Editing a nanobody against XisI

The target is the XisI protein from Cyanobacteriota: MQTIFDKEHDHYQIVDLGWDKHRRIYNCVMHLDIKDGKIWIQRNQTDKLLADELVAMGVPKKDIVLGLQPVYAREYTGYGVA

The starting nanobody, numbered sequentially along its chain: EVQLVESGGGVVQPGGSLRLSCAASGFTVSRAHLYWYRQAAGIERELIASISTSGTTYYVDSVKGRFTISRDNSENTMYLQMNSLRAEDTGLYYCAALLTNYATGRLNMYWGQGTLVTVSS

Backbone model:
Amino acid sequence: MQTIFDKEHDHYQIVDLGWDKHRRIYNCVMHLDIKDGKIWIQRNQTDKLLADELVAMGVPKKDIVLGLQPVYAREYTGYGVA
Amino acid sequence: EVQLVESGGGVVQPGGSLRLSCAASGFTVSRAHLYWYRQAAGIERELIASISTSGTTYYVDSVKGRFTISRDNSENTMYLQMNSLRAEDTGLYYCAALLTNYATGRLNMYWGQGTLVTVSS
Repeated sequence: MQTIFDKEHDHYQIVDLGWDKHRRIYNCVMHLDIKDGKIWIQRNQTDKLLADELVAMGVPKKDIVLGLQPVYAREYTGYGVA
Repeated sequence: EVQLVESGGGVVQPGGSLRLSCAASGFTVSRAHLYWYRQAAGIERELIASISTSGTTYYVDSVKGRFTISRDNSENTMYLQMNSLRAEDTGLYYCAALLTNYATGRLNMYWGQGTLVTVSS
């Protein structure tokens, strides 16, 4: 796995790269953005524990945005909408 | 081992100024997203200001123009300069740090214990 961090614009990715015999593996496992102090979860192939872990660490739900959900669905999640 | 210690809280008159400090240990402040949150009695803590690893700042509208977040990398300390204080600014002020482990991508959020700011005449 590779970490790809653009600290200047606050884009954070973990990418899985490799080969499974003859099959090319190239997959973004996790993508986070930080925008206006809020943590945007754009992709998470590991369970949804990331948002729960942040809440357990004391981050208010409204400061976590589930960017992997379409905008119209976010208001039903209990997290921030933007 | 990570610690954040706030200081500088106190009692001040409306219109006054206060400077809060957040001394960090166990990490370098330049490698974290740093935050000031405040909590009034009976209310969930609210984000009021942040500064990114690159130095980009954010303020909520209610403090914009009155509060300034900054950091001093040589002192490993974050600051909040609060001017034109109002009664509604009264509350417990927390500093916080979001650290990303660059090898694993793991996130950790650390909190100070808070410093009390009271704005009263």

All structures and outcomes here come from a prediction model's assessment of the interface, not from measurement.

How does binding look with isoleucine in place of the nanobody's His33, histidine in place of Tyr58, phenylalanine in place of Leu98 and leucine in place of Tyr102? Promising: predicted binding improves, and this becomes the parent, the best design so far. In CDR3, Phe98 keeps leucine's contacts with target Ile34 and Ile39 and also reaches target Leu54. Leu102 stays against target Phe5 but loses contact with target Lys7 and a backbone hydrogen bond to target Thr3. Ile33 and His58 meet target Ile34 and Asp36 respectively, as their predecessors do. No single edit can take the credit.

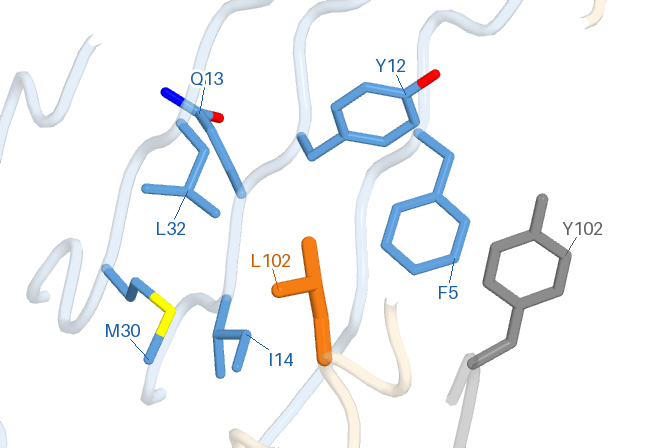
Leucine in place of Tyr102 near target Phe5, Tyr12 and Ile14, with the old side chain gray, the new one orange and target residues blue. These views use one predicted model apiece and draw its polar contacts as dashes; a bond that most other predictions lack is treated as absent in the text.

How would you characterise the effect of phenylalanine in place of Tyr35? Predicted binding is about unchanged, so the parent stays. This CDR1 ring still lies against target Gly37, but without a hydroxyl it cannot hydrogen-bond to that residue's backbone. Binder Tyr37 also loses its packing against target Asp63. Neither loss appears costly.

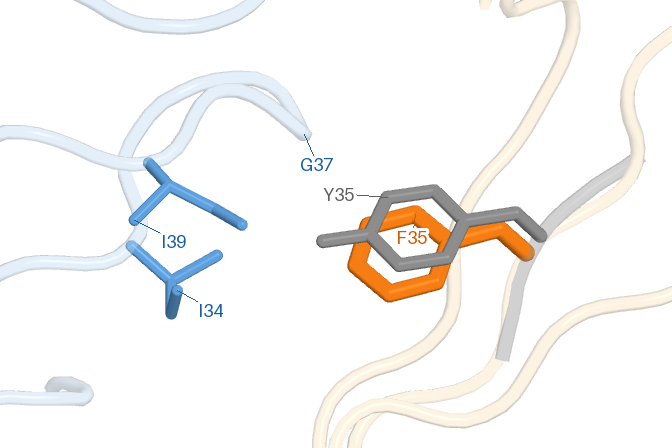
Phenylalanine in place of Tyr35, with target Ile34, Gly37 and Ile39.

Does serine in place of Tyr35 weaken the interaction? Yes, it is predicted to weaken greatly, and the edit is dropped. The model cannot place the nanobody reliably. Since phenylalanine is tolerated, the likely problem is losing the ring, which can lie close over target Gly37 because glycine has no side chain.

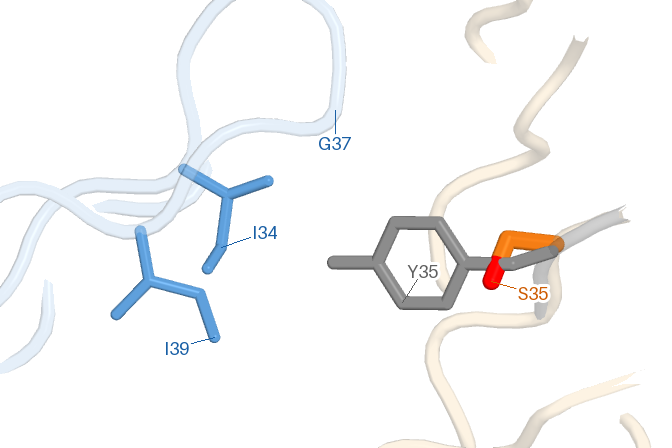
Serine in place of Tyr35, overlaid on the parent's pose beside target Ile34, Gly37 and Ile39.

How does lysine in place of Met109 look for binding? Very poor: predicted binding deteriorates sharply, and methionine stays. In the parent, this CDR3 residue rests against target Met57 and Val59, whereas the variant has no dependable modelled position. Burying a charge against those nonpolar side chains is probably expensive.

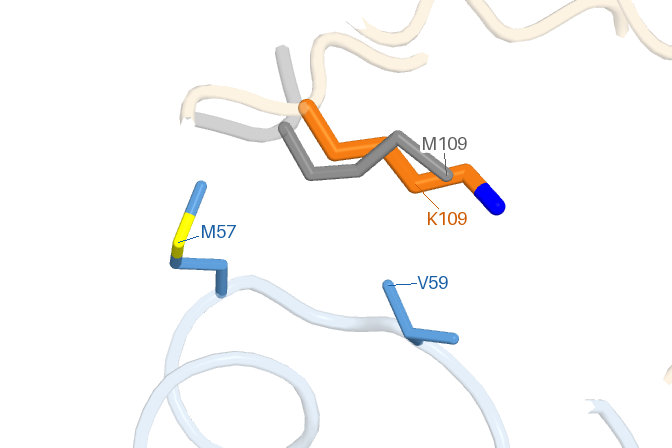
Lysine in place of Met109, with target Met57 and Val59.

What is the binding outcome of histidine in place of Ile33? Predicted binding improves, so this return to the starting residue gives the new parent. Histidine keeps the CDR1 contact with target Ile34 and adds a hydrogen bond to target Asp10, which isoleucine cannot make. Binder Phe98 also gains contact with target Tyr12. A polar ring seems to suit this partly oily, partly acidic spot, and the first round's gain presumably lies among its other edits.

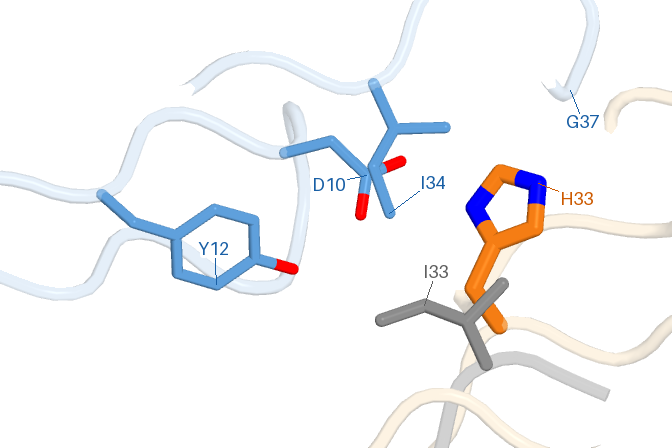
Histidine in place of Ile33, with target Asp10, Tyr12 and Ile34.

Does aspartate in place of Ser54 weaken the interaction? Yes, the predicted loss is large, and serine is kept. Either side chain at this CDR2 position only grazes target Glu8, but aspartate brings a negative charge that may repel it. Elsewhere, binder Tyr35 loses its hydrogen bond to target Gly37 while binder Leu107 picks up target Met30, suggesting a shift in fit.

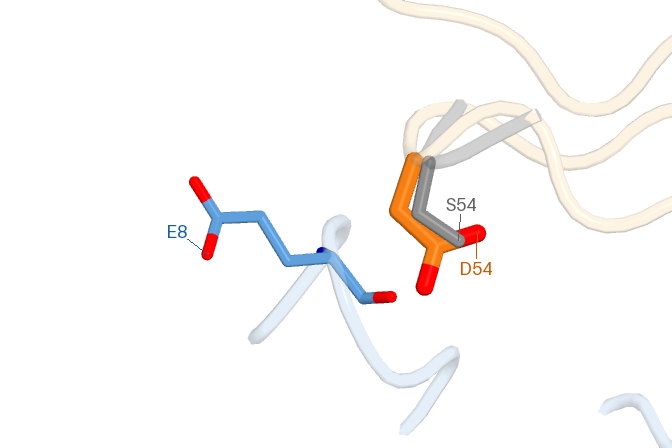
Aspartate in place of Ser54, with target Glu8.

How does methionine in place of Gly105 look for binding? Unremarkable, with predicted binding about the same and the parent retained. The CDR3 glycine hardly reaches the target, while methionine lies against target Met1, Ile14, Met30, Thr46 and Lys48. Other contacts rearrange: among the losses are binder Thr53's hydrogen bond to target Lys7 and binder Thr100's contact with target Phe5. The gains and losses may cancel.

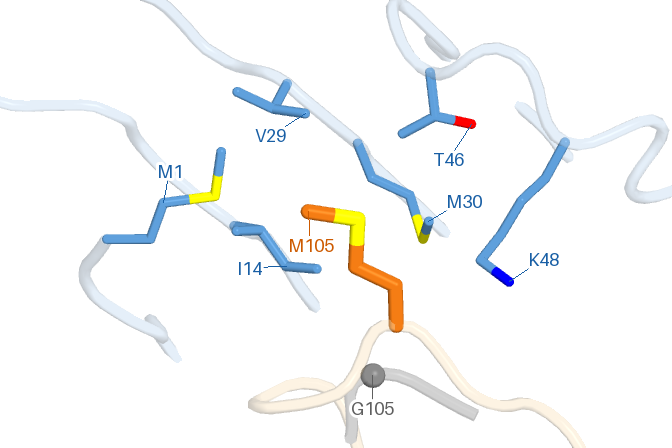
Methionine in place of Gly105, with the parent overlaid on the new pose near target Met1, Ile14, Met30, Thr46 and Lys48.

How would you characterise binding with arginine in place of His33, isoleucine in place of Thr56, threonine in place of His58 and phenylalanine in place of Thr100? It is severely impaired in the prediction, and none is kept. Arg33 trades a hydrogen bond for a salt bridge with target Asp10, Ile56 brushes target Glu8, and Thr58 still meets target Asp36. Phe100 adds target Met30 to its Phe5 and Tyr12 contacts. However, binder Tyr37 and Phe98 lose packing against target Asp63 and Tyr12, and Leu102 loses the parent's backbone hydrogen bond to target Thr3. Bulkier residues may unsettle their neighbours, though the cause is not isolated.

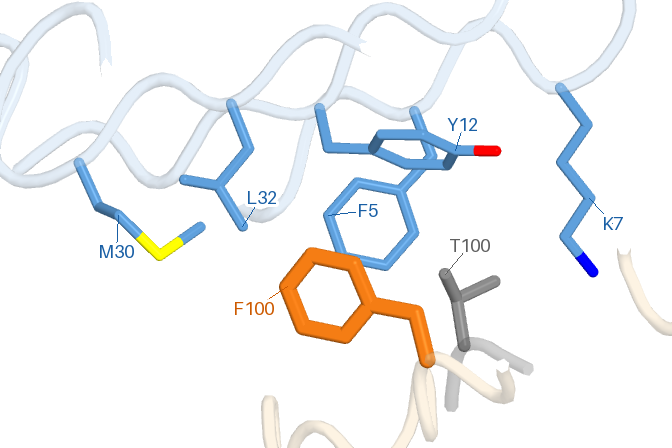
Phenylalanine in place of Thr100, with target Phe5, Tyr12 and Met30.

Does the interaction weaken with leucine in place of Arg31, aspartate in place of Ser50, tyrosine in place of His58 and glutamate in place of Leu107? Yes, predicted binding falls steeply, and the parent stands. No reliable complex emerges, leaving only the old contacts as clues. Leu31 removes a positive charge near target Lys7, and Tyr58 restores the starting ring beside target Asp36. More plausible liabilities are Asp50, an acid near that same aspartate, and Glu107, a charge where leucine covers the nonpolar target Phe5 and Leu32.

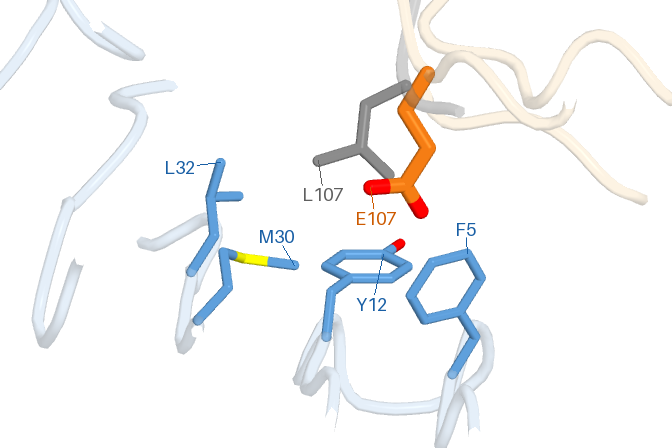
Glutamate in place of Leu107, overlaid on the parent's pose beside target Phe5, Tyr12, Met30 and Leu32.

How does arginine in place of Thr53 look for binding? Poor: modelled binding deteriorates, so threonine remains. Its hydrogen bond from CDR2 to the backbone of target Lys7 gives way to simple packing, and binder Phe98 loses target Tyr12. Setting a positive charge against a lysine may contribute.

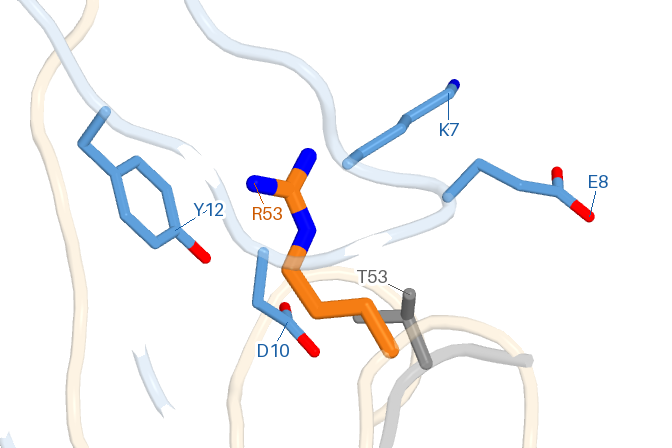
Arginine in place of Thr53, with target Lys7, Glu8, Asp10 and Tyr12.

What is the binding outcome of threonine in place of Ser52, glutamine in place of both Thr53 and Arg106, and histidine in place of Leu107? Predicted binding is much impaired, and the set is discarded. Thr52 makes fuller contact with target Asp10, and Gln106 skims target Met57 instead of Phe5. Gln53 lacks the hydrogen bond to target Lys7, while His107 keeps target Leu32 but loses Phe5. Target Tyr12 gains a hydrogen bond to binder His33 but loses binder Phe98 and Thr100, and binder Tyr35 no longer bonds to target Gly37. Thinner packing on the target's aromatic rings could explain the drop, but no one edit can be blamed.

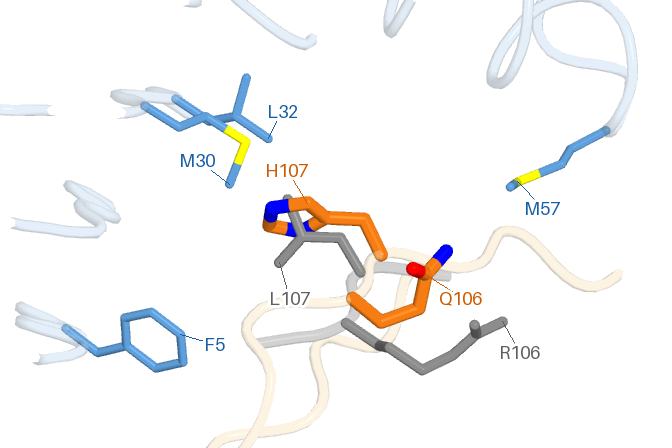
Histidine in place of Leu107 and glutamine in place of Arg106, with target Phe5, Leu32 and Met57.

Does valine in place of Phe98 weaken the interaction? Yes, by a wide margin in the prediction, so phenylalanine stays. Its ring spans target Tyr12, Ile34 and Ile39, and with valine the model finds no convincing arrangement. Valine is hydrophobic too, but probably too short to fill this space.

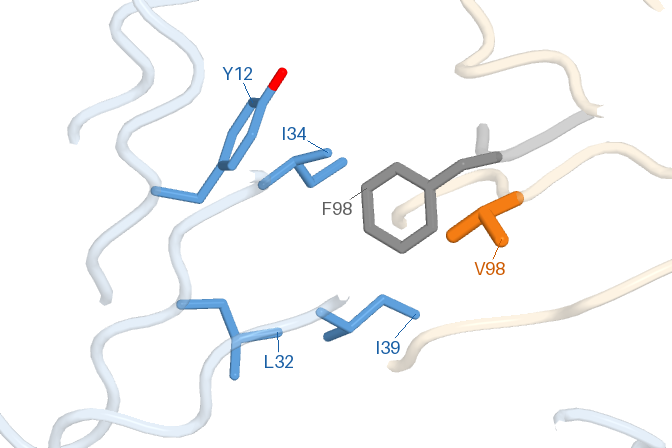
Valine in place of Phe98, with target Tyr12, Leu32, Ile34 and Ile39.

How does binding look with lysine in place of His33, glutamine in place of Tyr35, tyrosine in place of Gly105 and leucine in place of Asn108? Very poor: predicted binding is far weaker, and the parent is unchanged. The placement is too uncertain to read new contacts. Binder Gly105 and Asn108 make only glancing contact in the parent, whereas the two CDR1 rings engage target Asp10, Ile34 and Gly37. Losing the ring at 35 might be enough, judging by the serine round, but the other edits may add to it.

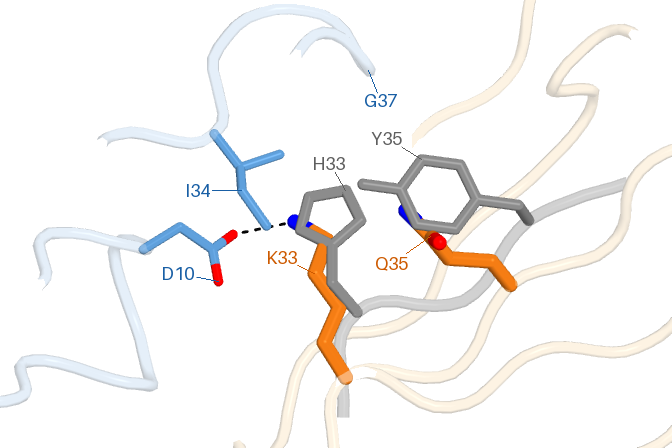
Lysine in place of His33 and glutamine in place of Tyr35, with target Asp10, Ile34 and Gly37.

How would you characterise the effect of aspartate in place of Thr53? Computed binding is essentially unchanged, and the edit is not carried forward. Like arginine, aspartate touches target Lys7 without threonine's hydrogen bond. That bond therefore seems dispensable or replaceable, and charge may explain why an acid fares better than arginine beside this lysine.

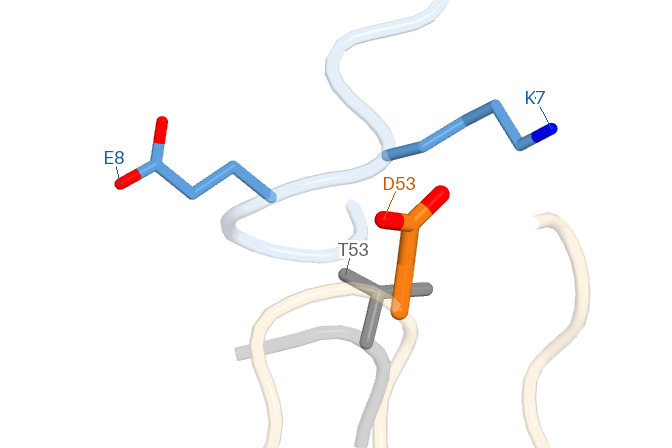
Aspartate in place of Thr53, with target Lys7 and Glu8.

Does phenylalanine in place of Tyr35 weaken the interaction in the present parent? No, the predicted interaction tightens, and this becomes the parent. Again the ring stays on target Gly37 without the hydrogen bond. This time binder His33 adds packing against target Asp10 and binder His58 bonds to the backbone of target Asp36, although binder Tyr37 lets go of target Asp63. The parent in the second round differs only in having Ile33, so the benefit appears to depend on His33.

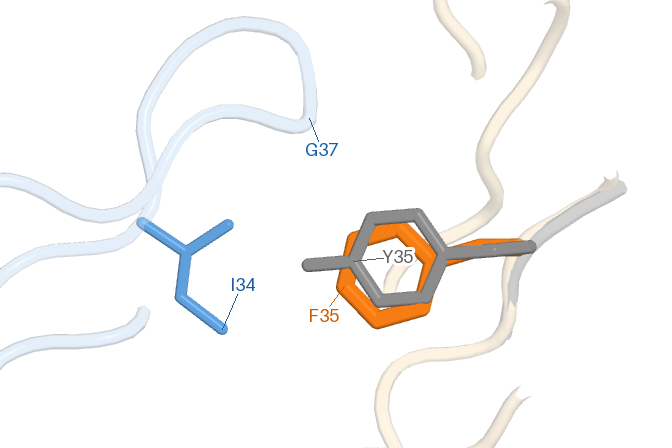
Phenylalanine in place of Tyr35, with target Ile34 and Gly37.

How does tyrosine in place of Leu102 look for binding? Unremarkable: predicted binding holds about level, and leucine stays. Both residues lie against target Thr3 and Phe5 and bond to Thr3 through their own backbone. Tyrosine adds a hydrogen bond to that threonine's backbone, with no evident benefit.

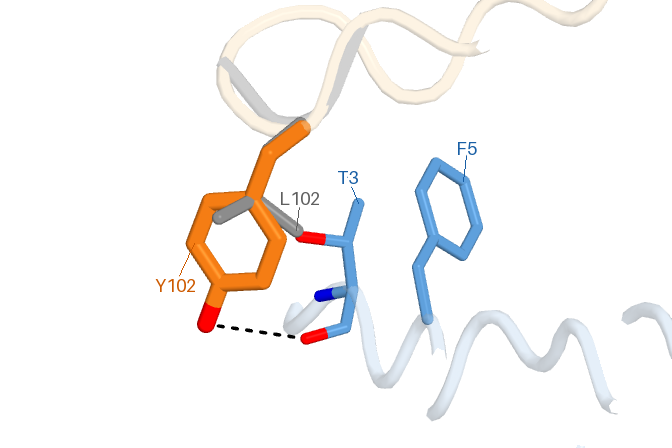
Tyrosine in place of Leu102, with target Thr3 and Phe5.

The best design overall comes from the fifteenth round: EVQLVESGGGVVQPGGSLRLSCAASGFTVSRAHLFWYRQAAGIERELIASISTSGTTHYVDSVKGRFTISRDNSENTMYLQMNSLRAEDTGLYYCAAFLTNLATGRLNMYWGQGTLVTVSS

It differs from the start by Phe35, His58, Phe98 and Leu102. Its predicted binding is far better, and its interface is modelled with confidence.

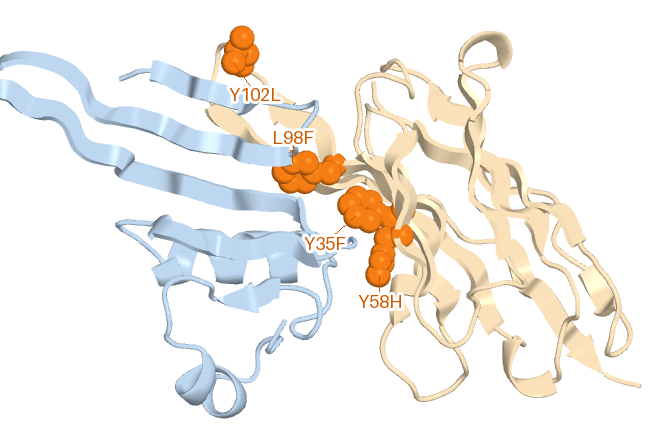
The final complex, with the target pale blue, the binder pale orange and side chains that differ from the start as orange spheres.

Against this target, the predictions favor a hydrophobic CDR3: a large ring at binder position 98 for target Tyr12, Ile34 and Ile39, and methionine at 109 for target Met57 and Val59. Target Phe5 is covered by leucine or tyrosine at binder position 102, together with Thr100 and Leu107, though those two are only varied alongside other edits. In CDR1, the favored pairing is histidine at 33, bridging target Asp10 and Ile34, with phenylalanine at 35 over target Gly37. Binder Thr53 and His58 add hydrogen bonds to the target's backbone, while the unedited framework meets target Pro60 through Tyr37, Glu44 and Arg45, and target Met57 through Trp111.

The predictions disfavor small side chains at binder positions 35 and 98, lysine at 109, and like charges facing each other, as with aspartate at 54 near target Glu8 or arginine at 53 near target Lys7. They do not reliably reward extra contacts, and an edit that is neutral in one parent can be favored in another.